# Shaping a minibinder against an aldehyde-activating protein

The surface our binder covers on this aldehyde-activating protein from Phenylobacterium is a patchwork of strands, loops and short helices. Aromatic and other nonpolar side chains lie among polar ones, with several acidic and basic residues mixed in. Every structure and binding outcome here comes from computation, and none is a measurement.

Target sequence: MDVVSLPQTGGCYCGAIRYSLNAAPLLAYACHCHDCQTRSGSAFGLTVVVRSADVTVSGEPEVVRLANPSGLAIDHNMCPHCRLRVFAVNPKTADYMSLRAGTLDDASWVRPVAQTWVESAIPWAVIPGVRAVAPEDFDFVRLGREWAATAPRFEPA

Starting binder, 67 residues: VRRRRRRRSKASEAAKMKMRKKIKEFMKAKKALREAIKKATGDERKELEIQLDEIKLQLFFLFNIFS

Folding the sequences together gives this model.
């Protein structure tokens, strides 16, 4: 089992917004839905779910509140200078936030435990060896346990 | 802001509706757990708090899958 040192750091493209992840994430997953493709500008969104209390942010993100396709408000925390979204949070579940894996300085430890909405995937981008789970069957508690069982050990530097 | 080119398949829309139903069920369970925690002590309270945390994480997913 690999060891990843804490804190893990990341931020926006220009450096104006930085963050520090001070504890192990809860899980990582990939979503192939069209919304995730559009927002990421990529084949899928690769998301690291963390407790908000474990993240320290420096800089002043600009919050853009938009409804997702289900009609629920999401706060997209954007760098006001380079316009990269650094993290997302729903005000109704503010104890947790979504980090985009690509904003980590070192994302090499990120392995999705599952991929979802594969029906809209770009065919070549379906991730080999990663279980496809329908969105209505995505159980974050069970998947979090599965992710933790195969994830690296996160230790203070 | 660019609009999506087309809606998802019929199966994808059914998944969204099932997810909305789950949100309602979890919100009801969350409220009930908060009330039970107020009345609980010791190990029973700890177990209920774990259950509440798990429901919050399930709600987080249902609210944020498209982000």
């Amino acid at each position: 089992m690999d060891v990843v040192s804490l804190p893990q750091t990341g931020g926006c493209y220009c450096g104006a917004i930085r963050y520090s992840l001070n504890a192990a994430p809860l899980l990582a997953y990939a979503c192939h839905c069209h919304d995730c493709q559009t927002r990421s500008g990529s084949a899928f969104g690769l998301t690291v779910v963390v407790r908000s209390a474990d993240v320290t942010v420096s800089g002043e993100p600009e919050v853009v509140r938009l409804a997702n396709p289900s009609g629920l408000a999401i706060d997209h925390n954007m760098c006001p200078h380079c316009r990269l979204r650094v993290f997302a949070v729903n005000p109704k579940t503010a104890d947790y936030m979504s980090l985009r894996a690509g904003t980590l300085d070192d994302a090499s430890w990120v392995r999705p435990v599952a991929q979802t909405w594969v029906e809209s995937a770009i065919p070549w981008a379906v991730i080999p060896g990663v279980r496809a789970v329908a969105p209505e069957d995505f159980d974050f508690v069970r998947l979090g346990r599965e992710w933790a069982a195969t994830a690296p050990r996160f230790e203070p530097a | 802001v660019r609009r999506r080119r087309r809606r998802r398949s019929k199966a994808s829309e059914a998944a969204k509706m099932k997810m909305r139903k789950k949100i309602k069920e979890f919100m009801k369970a969350k409220k009930a757990l908060r009330e039970a925690i107020k009345k609980a002590t010791g190990d029973e309270r700890k177990e209920l708090e774990i259950q509440l945390d798990e429901i919050k994480l399930q709600l987080f997913f249902l609210f944020n899958i498209f982000s």

The binder has an arginine-rich opening loop, two helices and a short tail. Its first helix touches the target's Pro135 and Glu136. The second lays Leu57, Phe60 and Phe61 against a patch that includes the target's Tyr96 and Phe140, while the tail reaches Trp117, Arg85 and Arg100. Each round changes the parent, meaning the best design so far, and is compared with it.

## Round 1: A11L/S67Y

Problem: What happens when A11L/S67Y enlarges a small side chain near each end of the binder?

Solution: The design ranks higher and becomes the parent. Ala11 had no steady contact, whereas Leu11 rests against the target's Trp117 and Pro135. In the tail, Tyr67 gives up the backbone hydrogen bonds Ser67 made to the target's Arg85 and Arg100, and lies against Ile74, Ala88 and Ser98. Covering more nonpolar surface plausibly helps, though we cannot divide the credit between the changes.

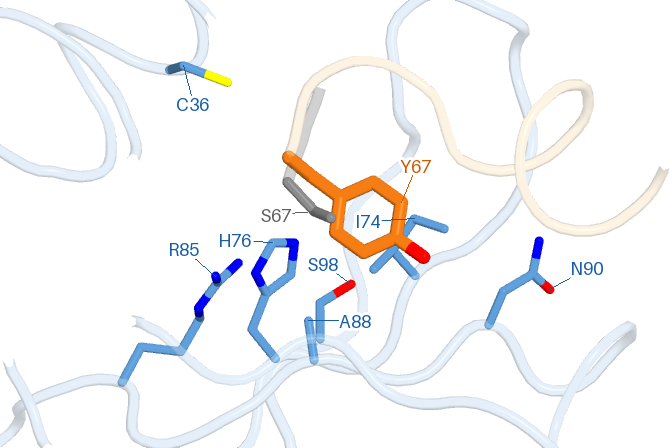
S67Y near the target's Ile74, Ala88 and Ser98, with the old side chain gray, the new one orange and target residues blue. Each close-up shows one of several predicted models, with close polar atoms joined by dashes; the description keeps to bonds found in a majority of the models.

## Round 2: R2K

Problem: Does it matter which positive side chain sits in the opening loop, as in R2K?

Solution: Predicted affinity is essentially unchanged, and the parent stays. Neither Arg2 nor Lys2 holds a steady contact with the target, so the swap has little to act on.

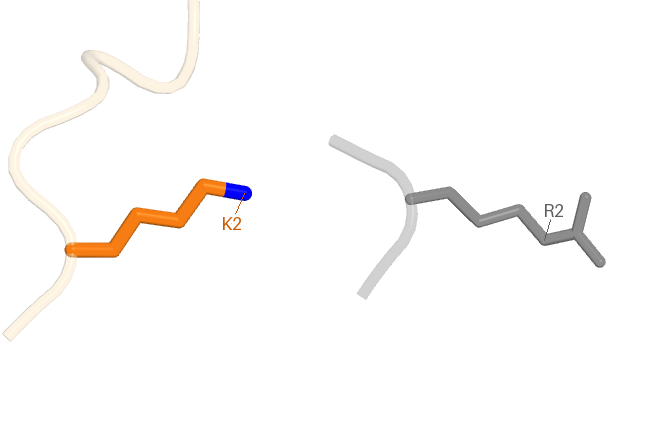
R2K, with the old binder laid onto the new pose and no target residue close enough to draw.

## Round 3: R7I/L57V/N64L

Problem: How does the binder fare with R7I/L57V/N64L, one change in the opening loop and two in the second helix?

Solution: It ranks lower. Asn64 hydrogen-bonded to the target's Asn90 and Thr93, which leucine's side chain cannot do, and Leu64 only grazes its neighbours. Ile7 loosens the contact with the target's His34, while Val57 still meets Tyr96 and Phe140. The lost hydrogen bonds are a likely cost, but no change is tested alone.

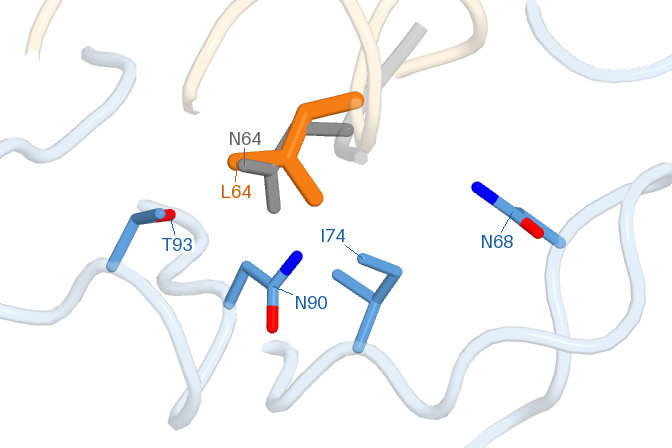
N64L beside the target's Asn68, Ile74, Asn90 and Thr93.

## Round 4: K10V/E54D/F63V

Problem: What follows from shortening three side chains with K10V/E54D/F63V?

Solution: Predicted affinity falls. Phe63 lay against the target's Leu72 and made a backbone hydrogen bond to Asn68; Val63 does neither. Asp54 keeps the salt bridge to the target's Arg145 but no longer reaches Val141, and the binder's Asp53 loses its bridge to Arg51. Position 10 brushes the target's Trp117 either way, so the losses along the second helix seem the likelier cause.

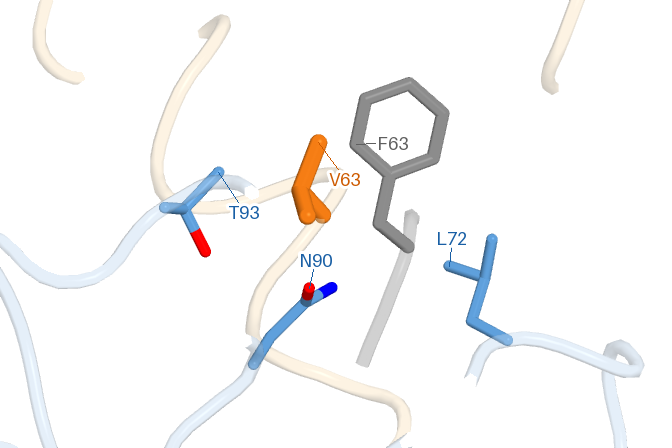
F63V near the target's Leu72, Asn90 and Thr93.

## Round 5: F61S

Problem: F61S replaces an aromatic ring in the second helix with a small polar side chain. Which way does the ranking move?

Solution: The design ranks higher, and Ser61 is carried forward. Phe61 leaned on the target's Phe138 and Phe140. Serine still touches Phe140 and hydrogen-bonds to the backbone of both. Nearby, the binder's Leu57 gains contact with Val141, Phe60 with Met97, and Ile65 with Phe138. We can infer that the ring was crowding the site, and that a smaller residue lets its neighbours settle.

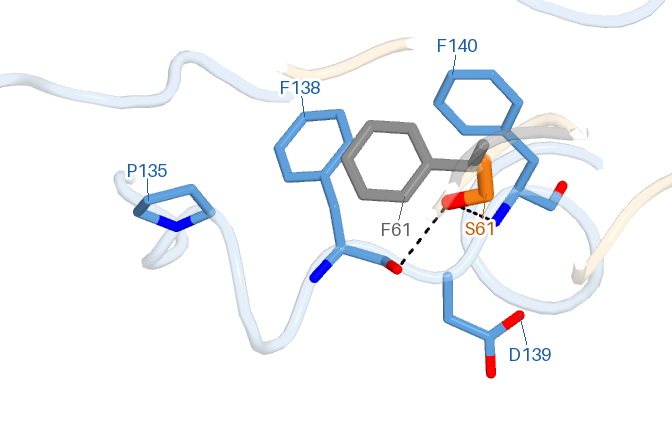
F61S beside the target's Phe138, Asp139 and Phe140.

## Round 6: A15Y/Q58E/F63D

Problem: A15Y/Q58E/F63D adds a ring to the first helix and two acids to the second. What is the result?

Solution: This variant ranks below the parent. Gln58 hydrogen-bonded to the target's Asp139, and Glu58 now puts a like charge beside it. Asp63 keeps contact with the target's Asn68 and Leu72 but loses Thr93. Tyr15 adds contact with the target's Pro135, which the binder's Leu11 gives up. Charge repulsion and the missing ring at 63 may both contribute.

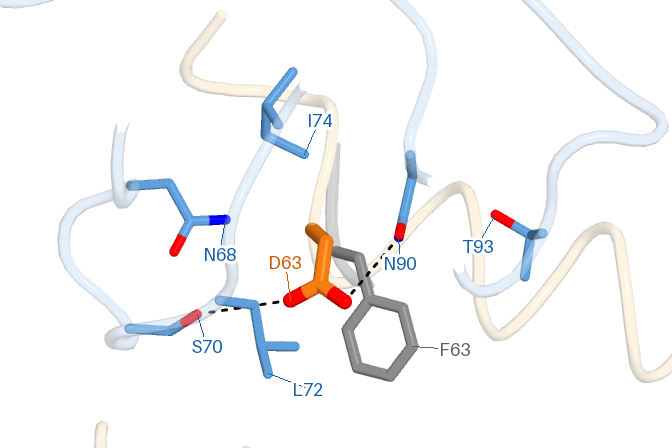
F63D among the target's Asn68, Leu72, Asn90 and Thr93.

## Round 7: R8G/D53N/L57Y

Problem: What comes of R8G/D53N/L57Y, which removes two charges and enlarges a nonpolar side chain?

Solution: Predicted affinity falls. Gly8 cannot make Arg8's salt bridge to the target's Asp35. Asn53 loses Asp53's bridge to Arg51 and its hydrogen bonds to Tyr96. Tyr57 keeps leucine's partners and adds the target's Leu26, although the binder's Phe60 slips off Met97. The lost charge pairs probably outweigh any added packing.

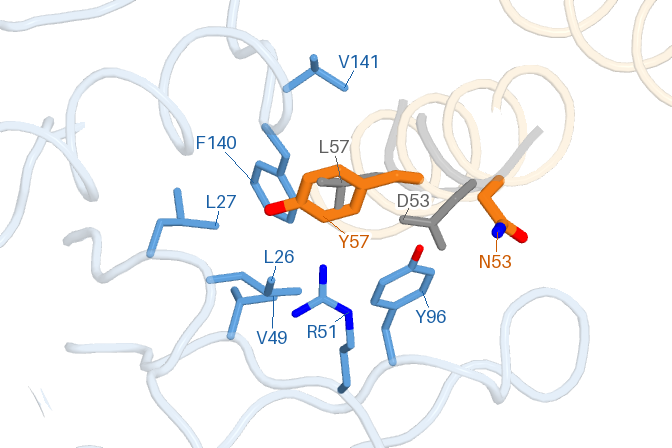
L57Y and D53N near the target's Leu26, Arg51, Tyr96 and Phe140.

## Round 8: K10R

Problem: Does K10R, in the opening loop, alter the prediction?

Solution: The ranking holds about level, so we keep the parent. Arg10, like Lys10, only skims the target's Trp117. The binder's Arg7 gains contact with His34, to no evident effect.

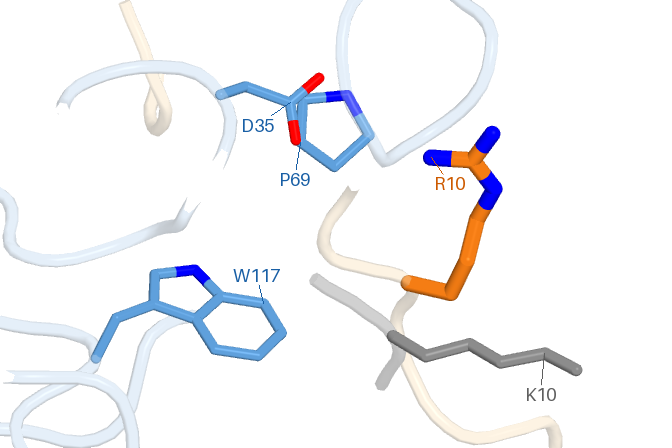
K10R near the target's Asp35, Pro69 and Trp117.

## Round 9: R6P/S61G/Y67N

Problem: How does R6P/S61G/Y67N fare, with changes in the opening loop, the second helix and the tail?

Solution: Predicted affinity rises sharply, and all three changes enter the parent. Asn67 gives up tyrosine's contacts with the target's Ile74 and Ala88, but hydrogen-bonds to Tyr29, Thr47 and Arg85, and its backbone again bonds to Arg85 and Arg100. A compact amide, able to donate and accept hydrogen bonds, appears well suited to this polar pocket.

Gly61 loses serine's hydrogen bonds and hardly meets the target's Phe140, suggesting that smallness may matter more here than the hydroxyl. Pro6 drops a faint contact with the target's His34. Asn67 offers the clearest explanation, but its share is not isolated.

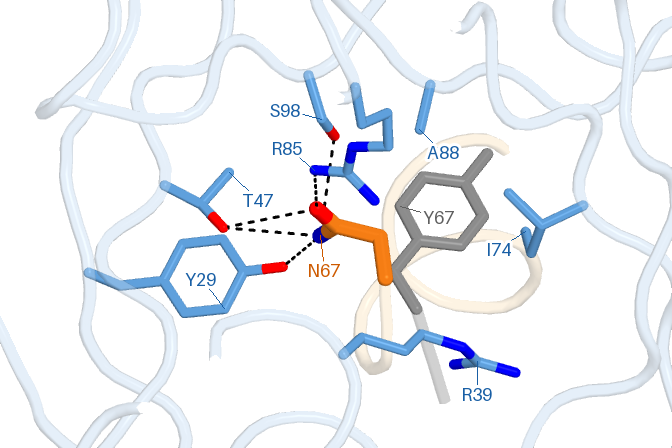
Y67N among the target's Tyr29, Thr47, Arg85 and Ser98.

## Round 10: V1Q/K10Q/I65Y

Problem: What do we get from V1Q/K10Q/I65Y, with two glutamines in the opening loop and a ring in the tail?

Solution: The design ranks far lower. Ile65 nestled among the target's Tyr29, Thr116, Pro135, Phe138 and Phe140. Tyr65 keeps the backbone hydrogen bond to Tyr29, but its packing shrinks to Pro135. Position 1 remains free of the target and position 10 still brushes Trp117, so suspicion falls on the tyrosine.

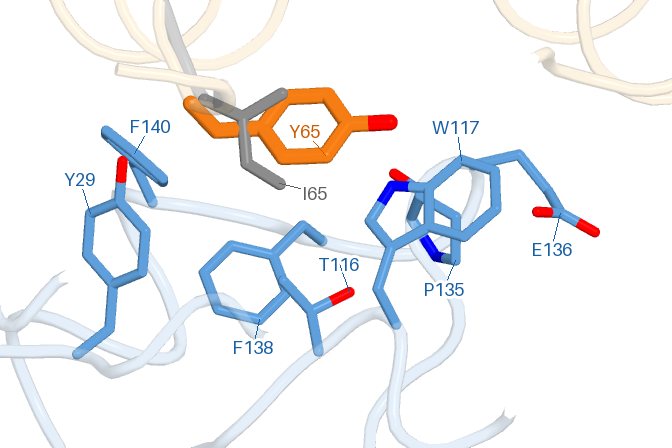
I65Y near the target's Tyr29, Thr116, Pro135, Phe138 and Phe140.

## Round 11: V1Q/I65Y

Problem: What if Lys10 stays, leaving V1Q/I65Y?

Solution: Again predicted affinity falls steeply, so the loss does not require K10Q. Tyr65 touches the target's Pro135 and hydrogen-bonds to Ser70, abandoning isoleucine's other partners. The binder's Asn67 also loses its bond to Tyr29. With Gln1 making no steady contact, a poor fit at 65 is the natural inference.

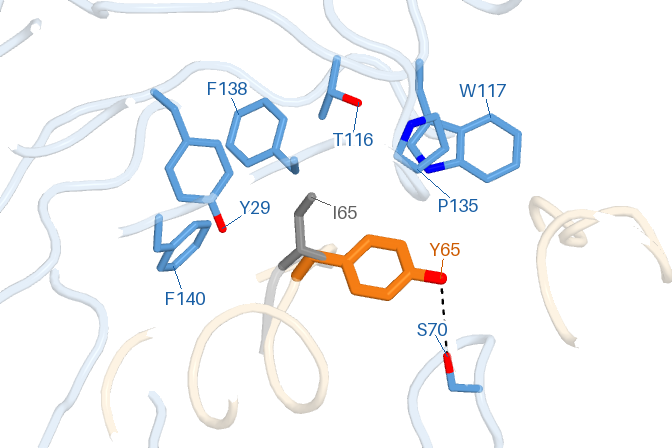
I65Y near the target's Tyr29, Ser70 and Pro135.

## Round 12: R7P/F63Y/N67R

Problem: R7P/F63Y/N67R introduces a proline, a hydroxyl and a positive charge at the tail's end. Where does it rank?

Solution: It ranks lower than the parent. Arg67 loses asparagine's whole hydrogen-bond network, touches the target's Pro69 and comes close to the like-charged Arg39. Tyr63 preserves the ring's contacts but loses the backbone bond to the target's Asn68, and Pro7 sheds only faint contacts. The long, positive side chain at 67 is the likeliest cause.

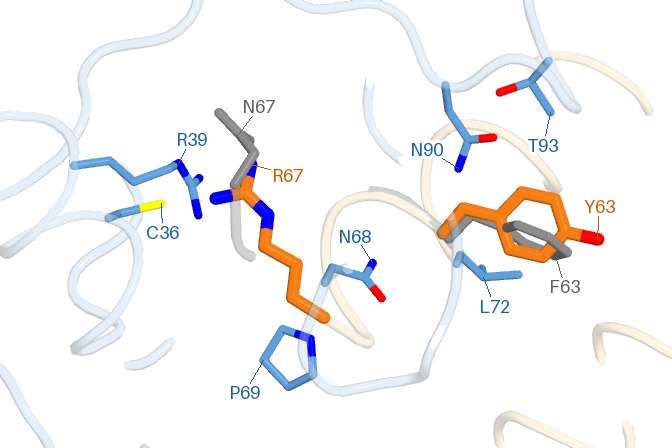
N67R and F63Y near the target's Arg39, Pro69, Leu72 and Asn90, with the old binder laid onto the new pose.

## Round 13: I65W

Problem: How does the tail respond to I65W alone?

Solution: Predicted affinity falls. Trp65 touches all of isoleucine's partners and adds the target's Cys31 and Trp117, but the backbone hydrogen bond to Tyr29 disappears. The binder's Ser9, Leu11 and Lys18 also lose contacts. Together with the tyrosine results, this suggests that a large ring at 65 disturbs the fit, even when it touches more of the target.

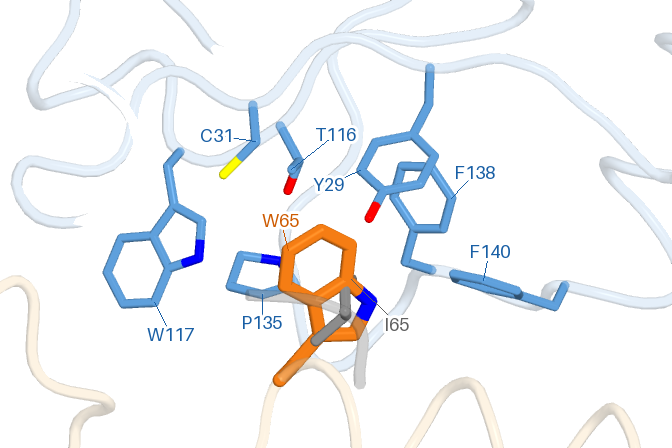
I65W among the target's Tyr29, Cys31, Trp117 and Phe138, with the old binder laid onto the new pose.

## Round 14: E54Y/F63Y

Problem: What do two tyrosines in the second helix, E54Y/F63Y, do?

Solution: The design ranks about even with the parent, which stays. Tyr63 reproduces phenylalanine's contacts, including the backbone bond to the target's Asn68. Tyr54 retains contact with the target's Val141 but gives up the salt bridge to Arg145. Unless the changes offset each other, that bridge is dispensable and either ring serves at 63.

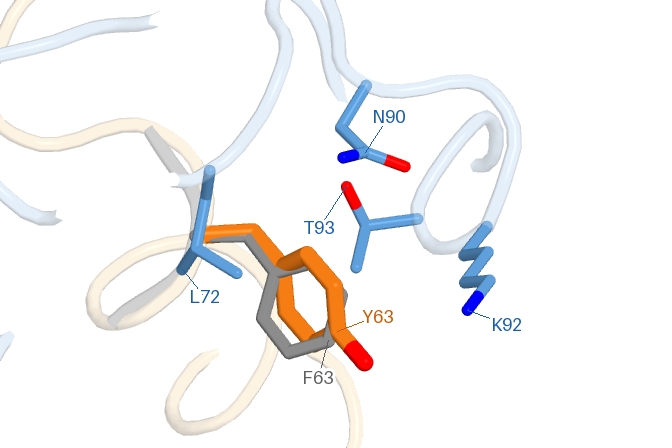
F63Y against the target's Leu72, Asn90, Lys92 and Thr93.

## Round 15: V1Q/K10Q/M27K

Problem: V1Q/K10Q/M27K alters the opening loop and the first helix. Does the prediction shift?

Solution: Predicted affinity holds steady, and nothing is carried forward. Positions 1 and 27 have no lasting target contact before or after, and position 10 still grazes Trp117. This strengthens the case that I65Y caused the steep falls in rounds 10 and 11.

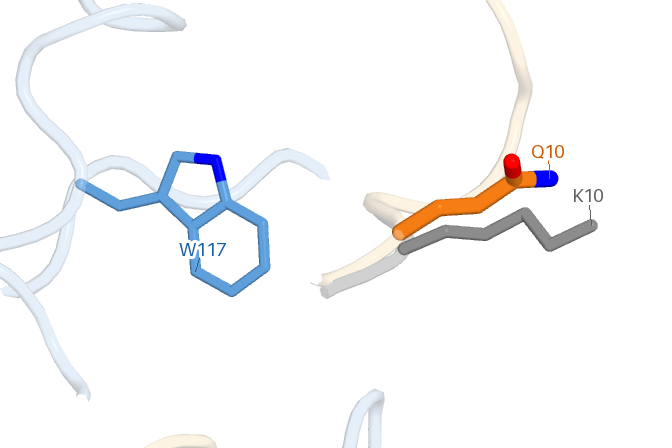
K10Q beside the target's Trp117.

## Round 16: V1Q/T41S

Problem: What about V1Q/T41S, at the chain's start and in the loop between the helices?

Solution: The rank is much the same, leaving the parent in place. Neither position engages the target steadily with its old or new side chain.

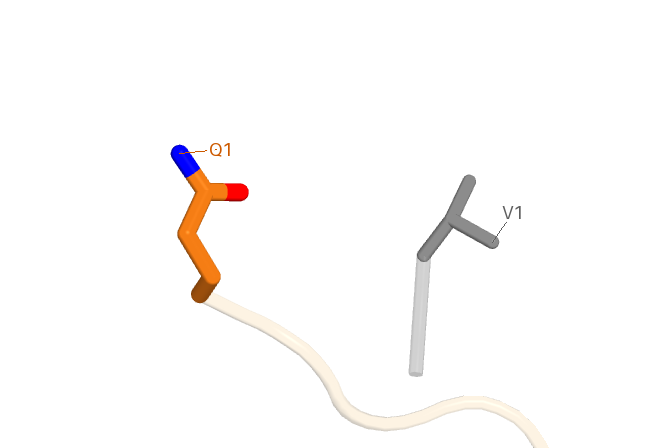
V1Q, with the old binder laid onto the new pose and no target residue near enough to draw.

## Round 17: Q58R

Problem: Q58R places a positive charge opposite the target's Asp139. What happens?

Solution: Predicted affinity shows no clear change, and Gln58 stays. Arg58 turns the hydrogen bond with Asp139 into a salt bridge and keeps contact with the target's Val141. The new charge pair may simply repay the cost of taking the charges partly out of water.

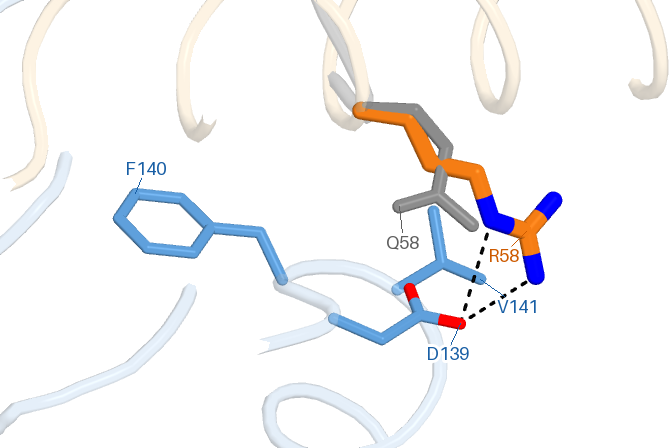
Q58R beside the target's Asp139, Phe140 and Val141.

## What the target wants

The best design comes from round 9 and differs from the start by R6P/A11L/F61G/S67N. It ranks far higher than the starting binder, and its interface is predicted with confidence.

Final binder: VRRRRPRRSKLSEAAKMKMRKKIKEFMKAKKALREAIKKATGDERKELEIQLDEIKLQLFGLFNIFN

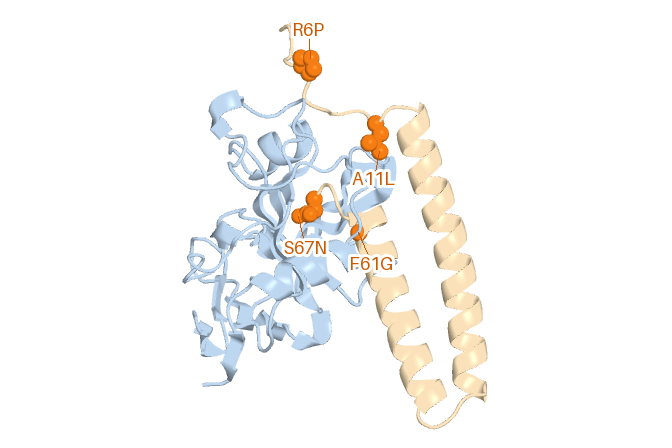
The whole final complex, with the target pale blue, the binder pale orange and the side chains that differ from the start as orange spheres.

The predictions favor a second helix and tail that carry most of the interface. Binder Leu57 and Phe60 supply nonpolar surface against the target's Tyr96 and Phe140, position 61 does best small, and position 63 appears to suit an aromatic ring beside Leu72. Isoleucine at 65 is preferred to either large ring tried, and Phe66, never varied, lies against the target's Pro69 and Trp117. In the opening loop, Leu11 covers the target's Trp117 and Pro135.

Around this core, the favored designs match polar partners: binder Asn67 with the target's Tyr29, Thr47 and Arg85, Asn64 with Asn90 and Thr93, Asp53 with Arg51, and Arg8 with Asp35. Glutamine or arginine serves at 58. These polar preferences rest mostly on combined changes and are correspondingly less certain.

The predictions argue against bulky rings at 61 and 65 and, more tentatively, an acid at 58, arginine at 67 and removing the ring at 63. The changes tried at binder positions 1, 2, 10, 27 and 41 appear to offer little either way.